A phenylalanine on a helix offers the largest aromatic surface in this site on a DUF2949 domain-containing protein from Okeania. The rest of the site mixes alanines and other nonpolar residues with polar and charged ones. The binder is an antibody Fv.

Target sequence: MEGDRKTTLFLNFLQEELAISAAAISVARKHSEASCGPLPMILWKFGMISLQQLQQIFDWHESYDSNTLCYDRPI

Starting design: VH: QVQLVQSGAEVKKPGASVKVSCKAFGYTFALHFIHWVRQAPGQGLEWVGWIHPALGYTNYAQKFQGRVTMTRDTSISTAYMELSRLRSDDTAVYYCARGDNPTGPLDIWGQGTMVTVSS VL: DIQMTQSPSSVSASVGDRVTIACRASESISKHLNWYQQRPGKAPQLLIYAASNLHSGVPSRFSGSGSGTDFTLTINSLQPEDFATYYCQQDYGDRPTFGGGTKLEIK

Co-folded model of the target and the binder:
């Protein structure tokens, strides 16, 4: 269930931090499932986010992965 | 320069269907949502649904499910809304509006199309 | 669907007055709240998006604030062209919804 949790947190980040509309998220998710393409690239390709926001998404993923590794390896 | 131009007023009898068009100018039509919003005489705004023109996905307000169909023709930058089984309380001005990305505000509106449903 | 409640339904004011219009959501919508102005006989026009951002070309006498469930539109120093109906609208949920509108009339 780790993948489902990361997905929930990511969707919250898109909507809460990046202020991306529910309509954009819904369309991008539906198309991602149909095409097997990654959600961030679909959001960008179909005009739903800027290149700067795409970079913020990549920064979010990098930060999430780093925090997960730190959590799994207590000092 | 950026605008949405809608088809003309329609008078229909109860039980008929109406199809309203919305032609876009001055921007990349395929990459922006088109919303449909109606306003009955003397009343507020009511959201009907949206379509994403490039991908063709739609979403409709619950009360219009089964009666409304939203389509588009990207080759002529035109969106359509068809409402079937018309009744007198469908009498309204129907607007198309562009959803701006990423936040989705309706930043460009058509001039509106009056649809009158009367016996 | 998320319900939007506007208050007051109408307000009378004079040129130069300050007016505040409230909008409340039935559940948290974060900052996904837009404001529209509709002059008589015209299509609505976007004023404010994402709760507090002025749309291009909107005069600075308009401002928006709020987050969560409670939002306000403030108009400082009313001008004759500001007498119109104002609508809030959420786009947080799957289906956008509008408030009932607030009609701003000349006193």

All structures and binding outcomes here are computed rather than measured. Binder residues are labelled heavy or light and numbered sequentially along each chain, not by an antibody scheme. Each variant is compared with its parent, the best design so far.

## Light D94W

In which direction does light D94W shift affinity?

Prediction: Sharply downward. In CDR-L3, the aspartate only grazes target A22, and with tryptophan the antibody has no reliable placement. The bulky ring may not fit beside this helix, though the contacts cannot confirm that.

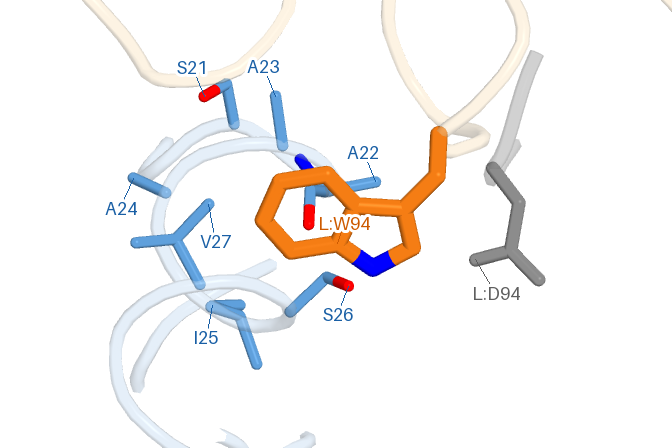
Light D94W laid onto the parent's pose, with the old side chain gray, the new one orange and target residues S21 to V27 blue. Each close-up shows one of several predicted models, with close polar atoms joined by dashes; the description keeps to bonds found in a majority of the models.

## Heavy Y57F

Would heavy Y57F hold the target more firmly?

Prediction: No, less firmly. Either ring at this CDR-H2 position rests against target V27, K30 and H31. The contacts do not explain the loss, but the missing hydroxyl may suit those partly polar neighbours.

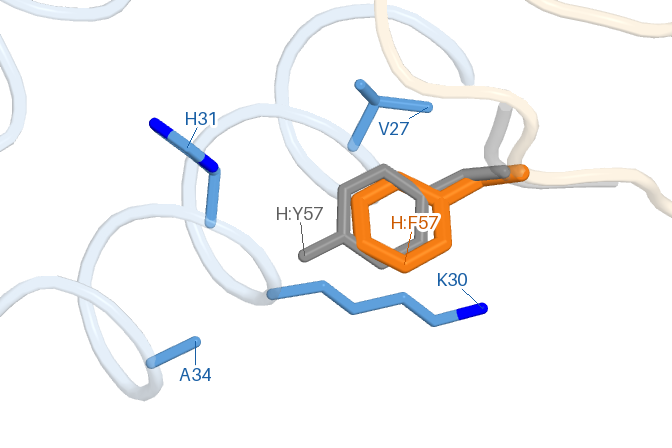
Heavy Y57F beside target V27, K30, H31 and A34.

## Light H32N

Does light H32N disrupt association?

Prediction: Yes, association weakens. The CDR-L1 histidine hydrogen-bonds to the backbone of target Q15 and lies against Q15 and A19. Asparagine merely brushes Q15, probably lacking the ring's reach and surface.

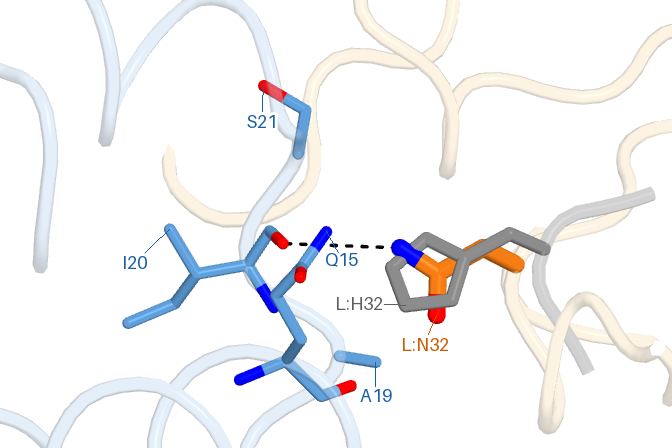
Light H32N with target Q15, A19, I20 and S21.

## Heavy F33G

Which way does binding move with heavy F33G?

Prediction: Steeply downward. This CDR-H1 phenylalanine covers target A23, A24 and V27, whereas the glycine variant yields no dependable model of the complex. Removing the ring likely leaves that nonpolar patch uncovered and may loosen the loop.

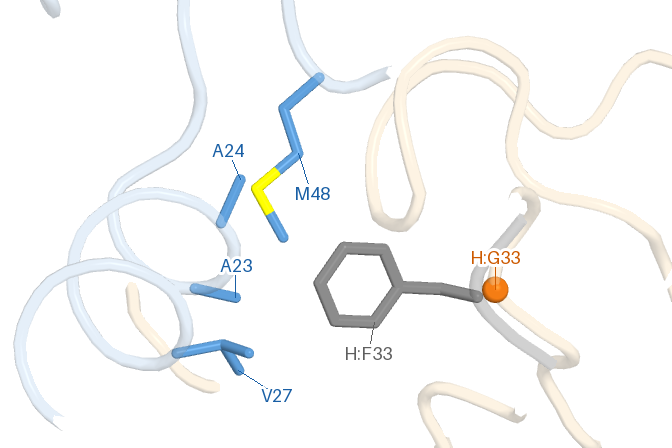
Heavy F33G near target A23, A24, V27 and M48.

## Heavy Y57N

How does heavy Y57N shift affinity?

Prediction: Affinity drops greatly. Tyrosine spans target V27, K30 and H31, but with asparagine the binding arrangement is uncertain. Phenylalanine costs less here, which suggests that the ring itself matters.

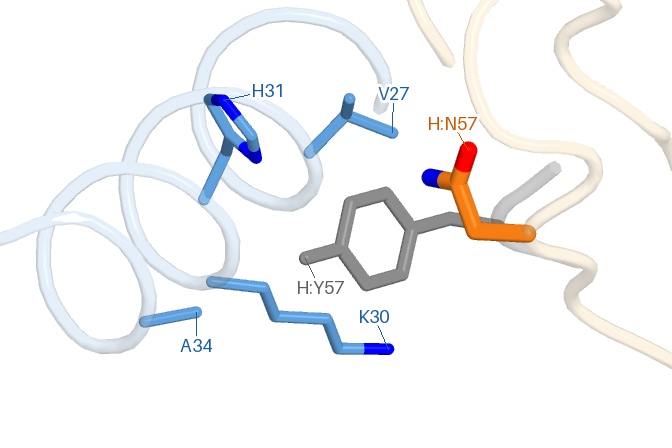
Heavy Y57N laid onto the parent's pose, near target V27, K30 and H31.

## Heavy L55H

Would heavy L55H tighten the antibody's hold?

Prediction: No, the hold is far looser. The CDR-H2 leucine nestles among target V27, H31 and F46, and no trustworthy pose emerges with histidine. A rigid, polar ring may be a poor match for this largely hydrophobic spot.

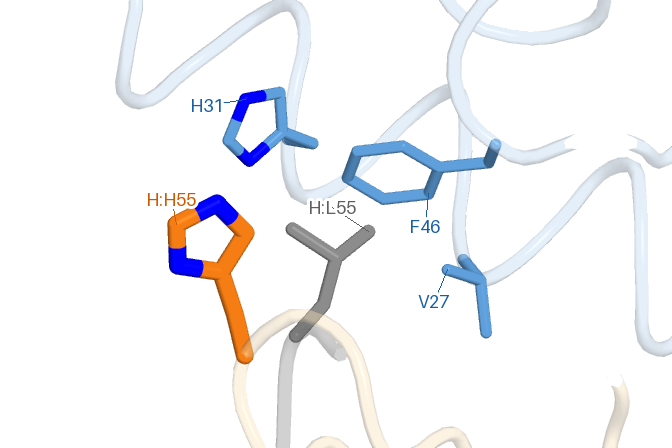
Heavy L55H among target V27, H31 and F46.

## Heavy T103I

Does heavy T103I disturb association?

Prediction: Yes, association suffers. In CDR-H3, threonine sits against target A19, while isoleucine only skims A19 and S21. Light H32 gains contact with target I20, and light D91 a backbone hydrogen bond with target A22, but these apparently do not compensate.

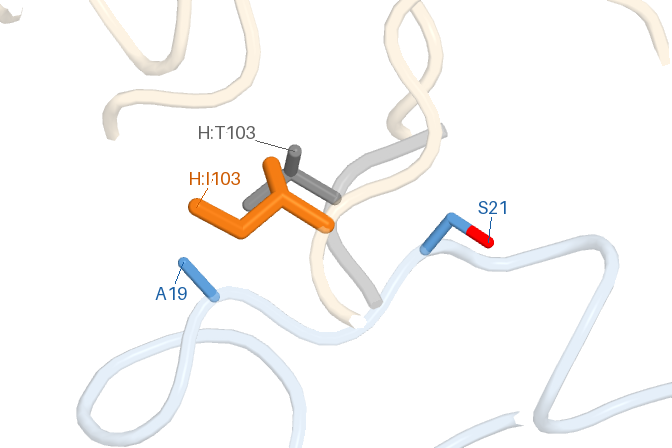
Heavy T103I beside target A19 and S21.

## Heavy P102N

Where does binding go with heavy P102N?

Prediction: Upward, and this variant becomes the parent. The CDR-H3 proline rests on target I20 and Q53, with a backbone hydrogen bond to S21. Asparagine keeps that bond, contacts target M48, and hydrogen-bonds to Q53 and the M48 backbone. Heavy N101 also gains a bond to the backbone of target F46. The amide likely satisfies polar groups that proline cannot.

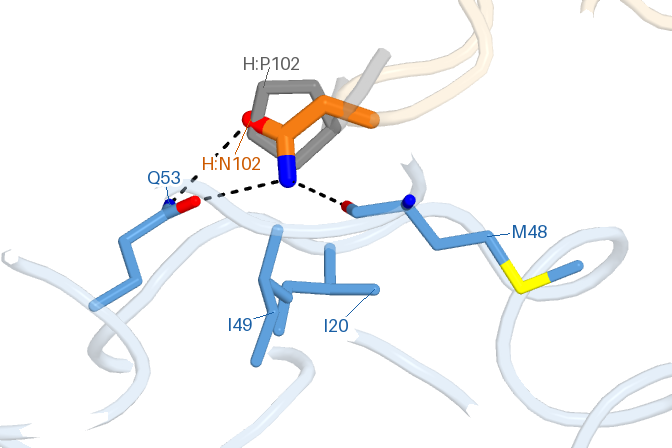
Heavy P102N with target I20, M48, I49 and Q53.

## Light G93T

In which direction does light G93T move affinity?

Prediction: Affinity rises, and the mutation is carried forward. Both residues at this CDR-L3 position hardly reach target A22, so the benefit may be indirect, perhaps through a stiffer loop. Hydrogen bonds appear from heavy Y57 to target H31, light H32 to target E16, and light D94 to target S26. Meanwhile, light H32 loses its bond to the target Q15 backbone and its A19 contact, and heavy N101 its packing against target G47.

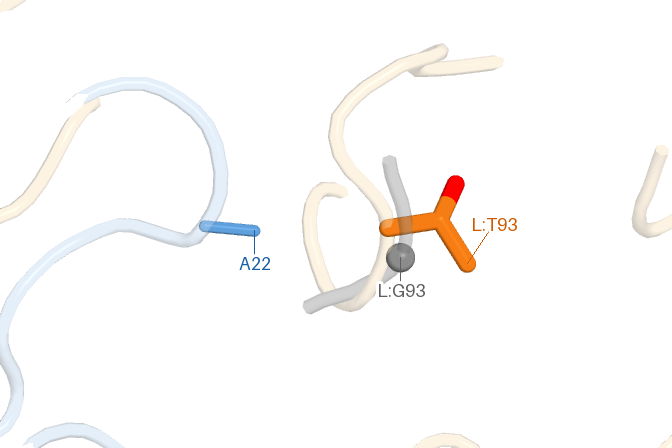
Light G93T next to target A22.

## Heavy H52F

Would heavy H52F give a firmer grip?

Prediction: Yes, and the mutation joins the parent. In CDR-H2, the parent's histidine touches target V27 and M48, and phenylalanine reaches F46 as well. Heavy F33 gains contact with target M48, while heavy N101 loses its own M48 contact and its bond to the F46 backbone. A nonpolar ring probably suits this hydrophobic cluster better.

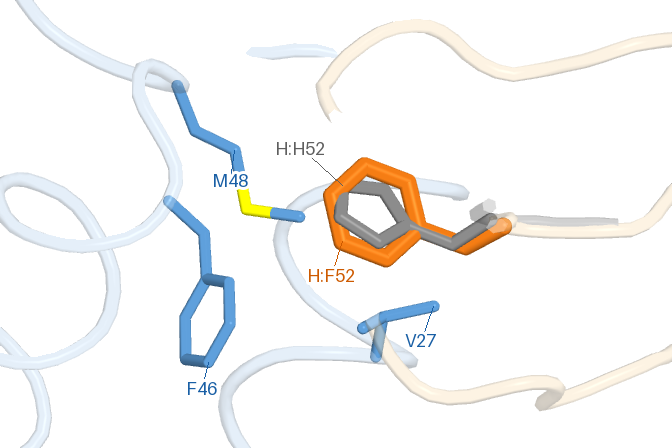
Heavy H52F among target V27, F46 and M48.

## Light S30K

Does light S30K interfere with association?

Prediction: No, association is about the same, and the parent stays. The CDR-L1 serine hydrogen-bonds to target E16. Lysine forms a salt bridge with E16 and a hydrogen bond to target N12, while heavy T103 regains contact with target A19. The cost of ordering and desolvating lysine may cancel these gains.

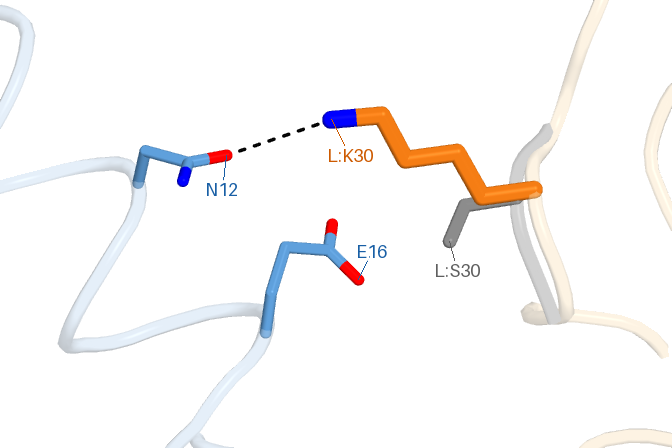
Light S30K with target N12 and E16.

## Heavy Y57K

Which way does heavy Y57K take binding?

Prediction: Far downward. Tyrosine lies along target V27, K30 and H31, and now hydrogen-bonds to H31. Lysine retains only the V27 contact. Losing the ring again seems costly, and a positive charge near target K30 may add repulsion.

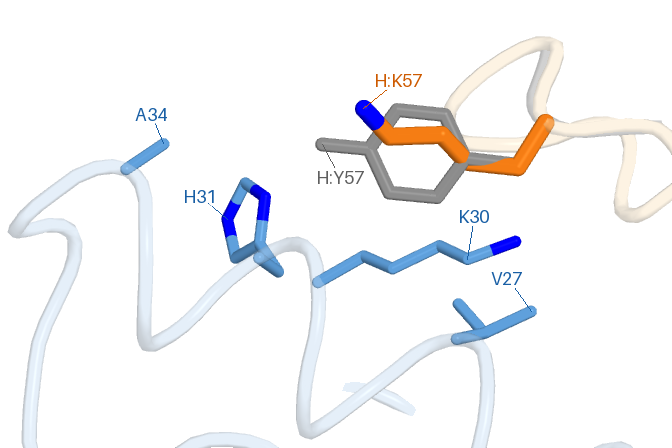
Heavy Y57K beside target V27, K30, H31 and A34.

## Light Y92R

What does light Y92R do to affinity?

Prediction: Affinity is essentially unchanged, so tyrosine remains. Both CDR-L3 residues lean on target Q15 and bond to it through their backbone. Arginine adds a side-chain bond to Q15 and a salt bridge with target E16, but competition from water may leave little net benefit.

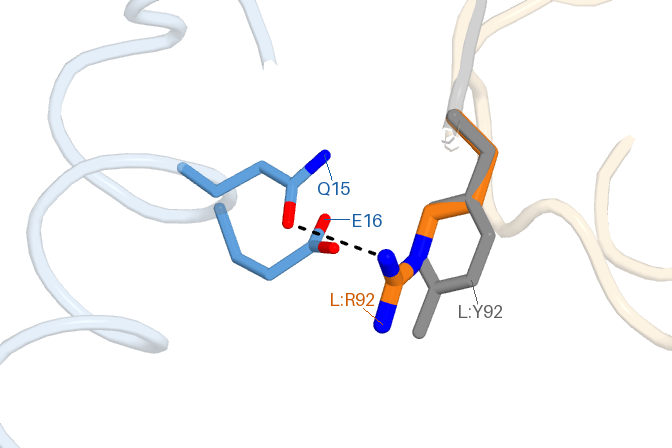
Light Y92R near target Q15 and E16.

## Heavy L55Q

Would the antibody hold on more firmly with heavy L55Q?

Prediction: No, less firmly. Glutamine keeps leucine's contacts with target H31 and F46. Heavy W50 picks up target S26, but heavy A54 loses target F46. As with histidine, polarity here seems unfavourable.

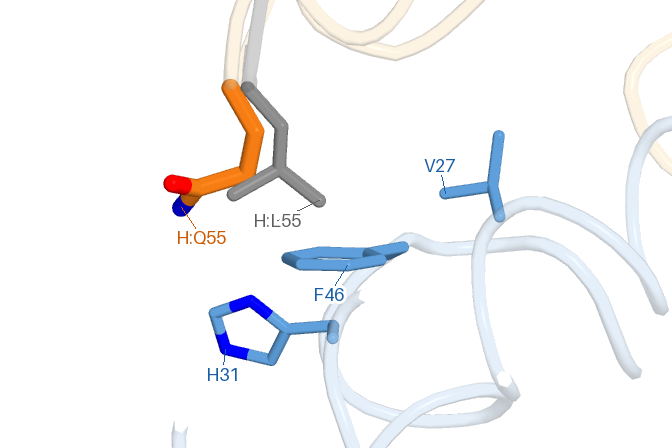
Heavy L55Q with target V27, H31 and F46.

## Heavy N102Q

Does heavy N102Q disrupt association?

Prediction: No, it is largely unaffected, and asparagine stays. Glutamine preserves the hydrogen bonds to target S21 and Q53, and rests against M48 instead of bonding to its backbone. The shared bonds may be what matters most.

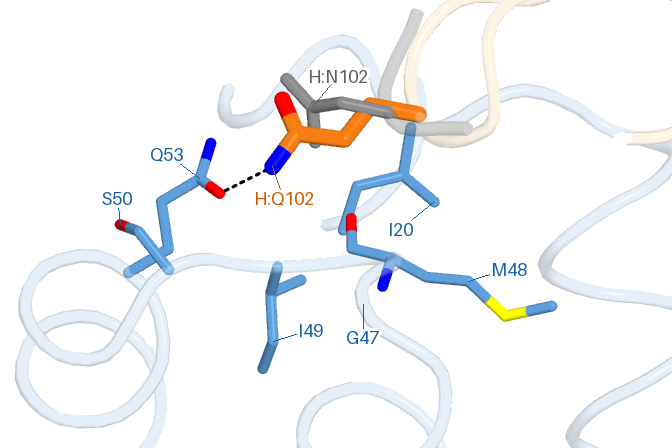
Heavy N102Q near target I20, M48, I49 and Q53.

## Heavy L55V

In which direction does binding move with heavy L55V?

Prediction: It stays roughly flat, and leucine is retained. Valine keeps the contact with target F46 but not H31, and heavy A54 loses touch with F46. Since glutamine also costs that A54 contact yet fares worse, nonpolar character at heavy position 55 seems the more important feature.

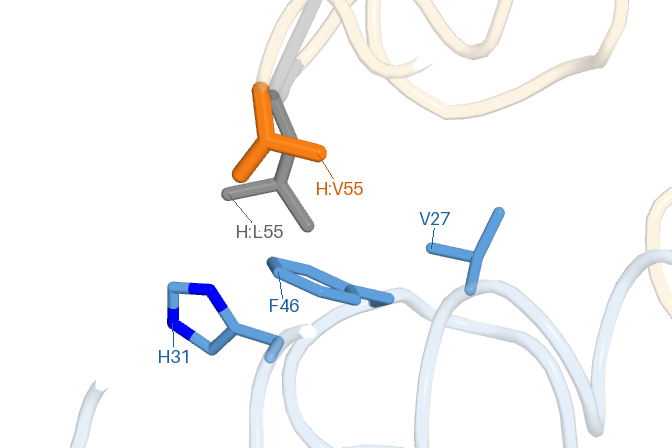
Heavy L55V beside target V27, H31 and F46.

## Which design comes out best?

The design combining heavy H52F/P102N with light G93T is predicted to bind far better than the start, with a confidently modelled interface.

Final design: VH: QVQLVQSGAEVKKPGASVKVSCKAFGYTFALHFIHWVRQAPGQGLEWVGWIFPALGYTNYAQKFQGRVTMTRDTSISTAYMELSRLRSDDTAVYYCARGDNNTGPLDIWGQGTMVTVSS VL: DIQMTQSPSSVSASVGDRVTIACRASESISKHLNWYQQRPGKAPQLLIYAASNLHSGVPSRFSGSGSGTDFTLTINSLQPEDFATYYCQQDYTDRPTFGGGTKLEIK

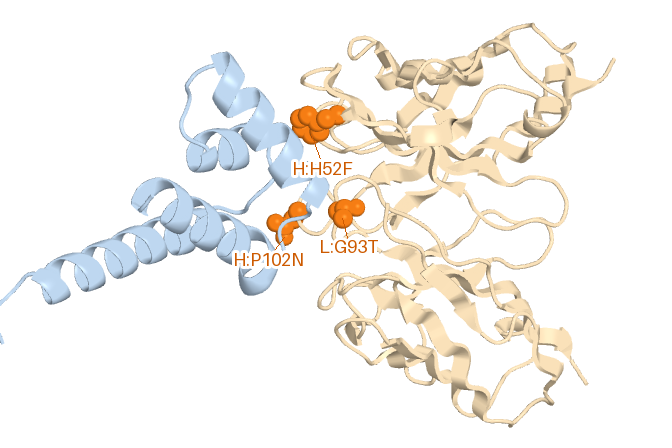
The final complex, with the target pale blue, the binder pale orange, and the side chains of heavy H52F/P102N and light G93T as orange spheres.

## What does this target want from a binder?

The predictions favour nonpolar cover over target A23, A24, V27, F46 and M48. Heavy F33 and F52 supply aromatic rings there, alongside heavy L31, W50 and A54, which are untested. Heavy position 55 does best with an aliphatic residue, leucine or valine, and heavy position 57 with tyrosine, whose ring and hydroxyl both appear useful.

Around that patch, they favour well-placed hydrogen bonds. An amide at heavy position 102 reaches target Q53, light S30 and H32 engage target E16, and light D94 meets target S26. Threonine is preferred to glycine at light position 93.

They argue against removing the rings of heavy F33, heavy Y57 or light H32, making heavy position 55 polar, or placing tryptophan at light position 94 or isoleucine at heavy position 103. Added salt bridges to target E16 are tolerated but bring no predicted gain.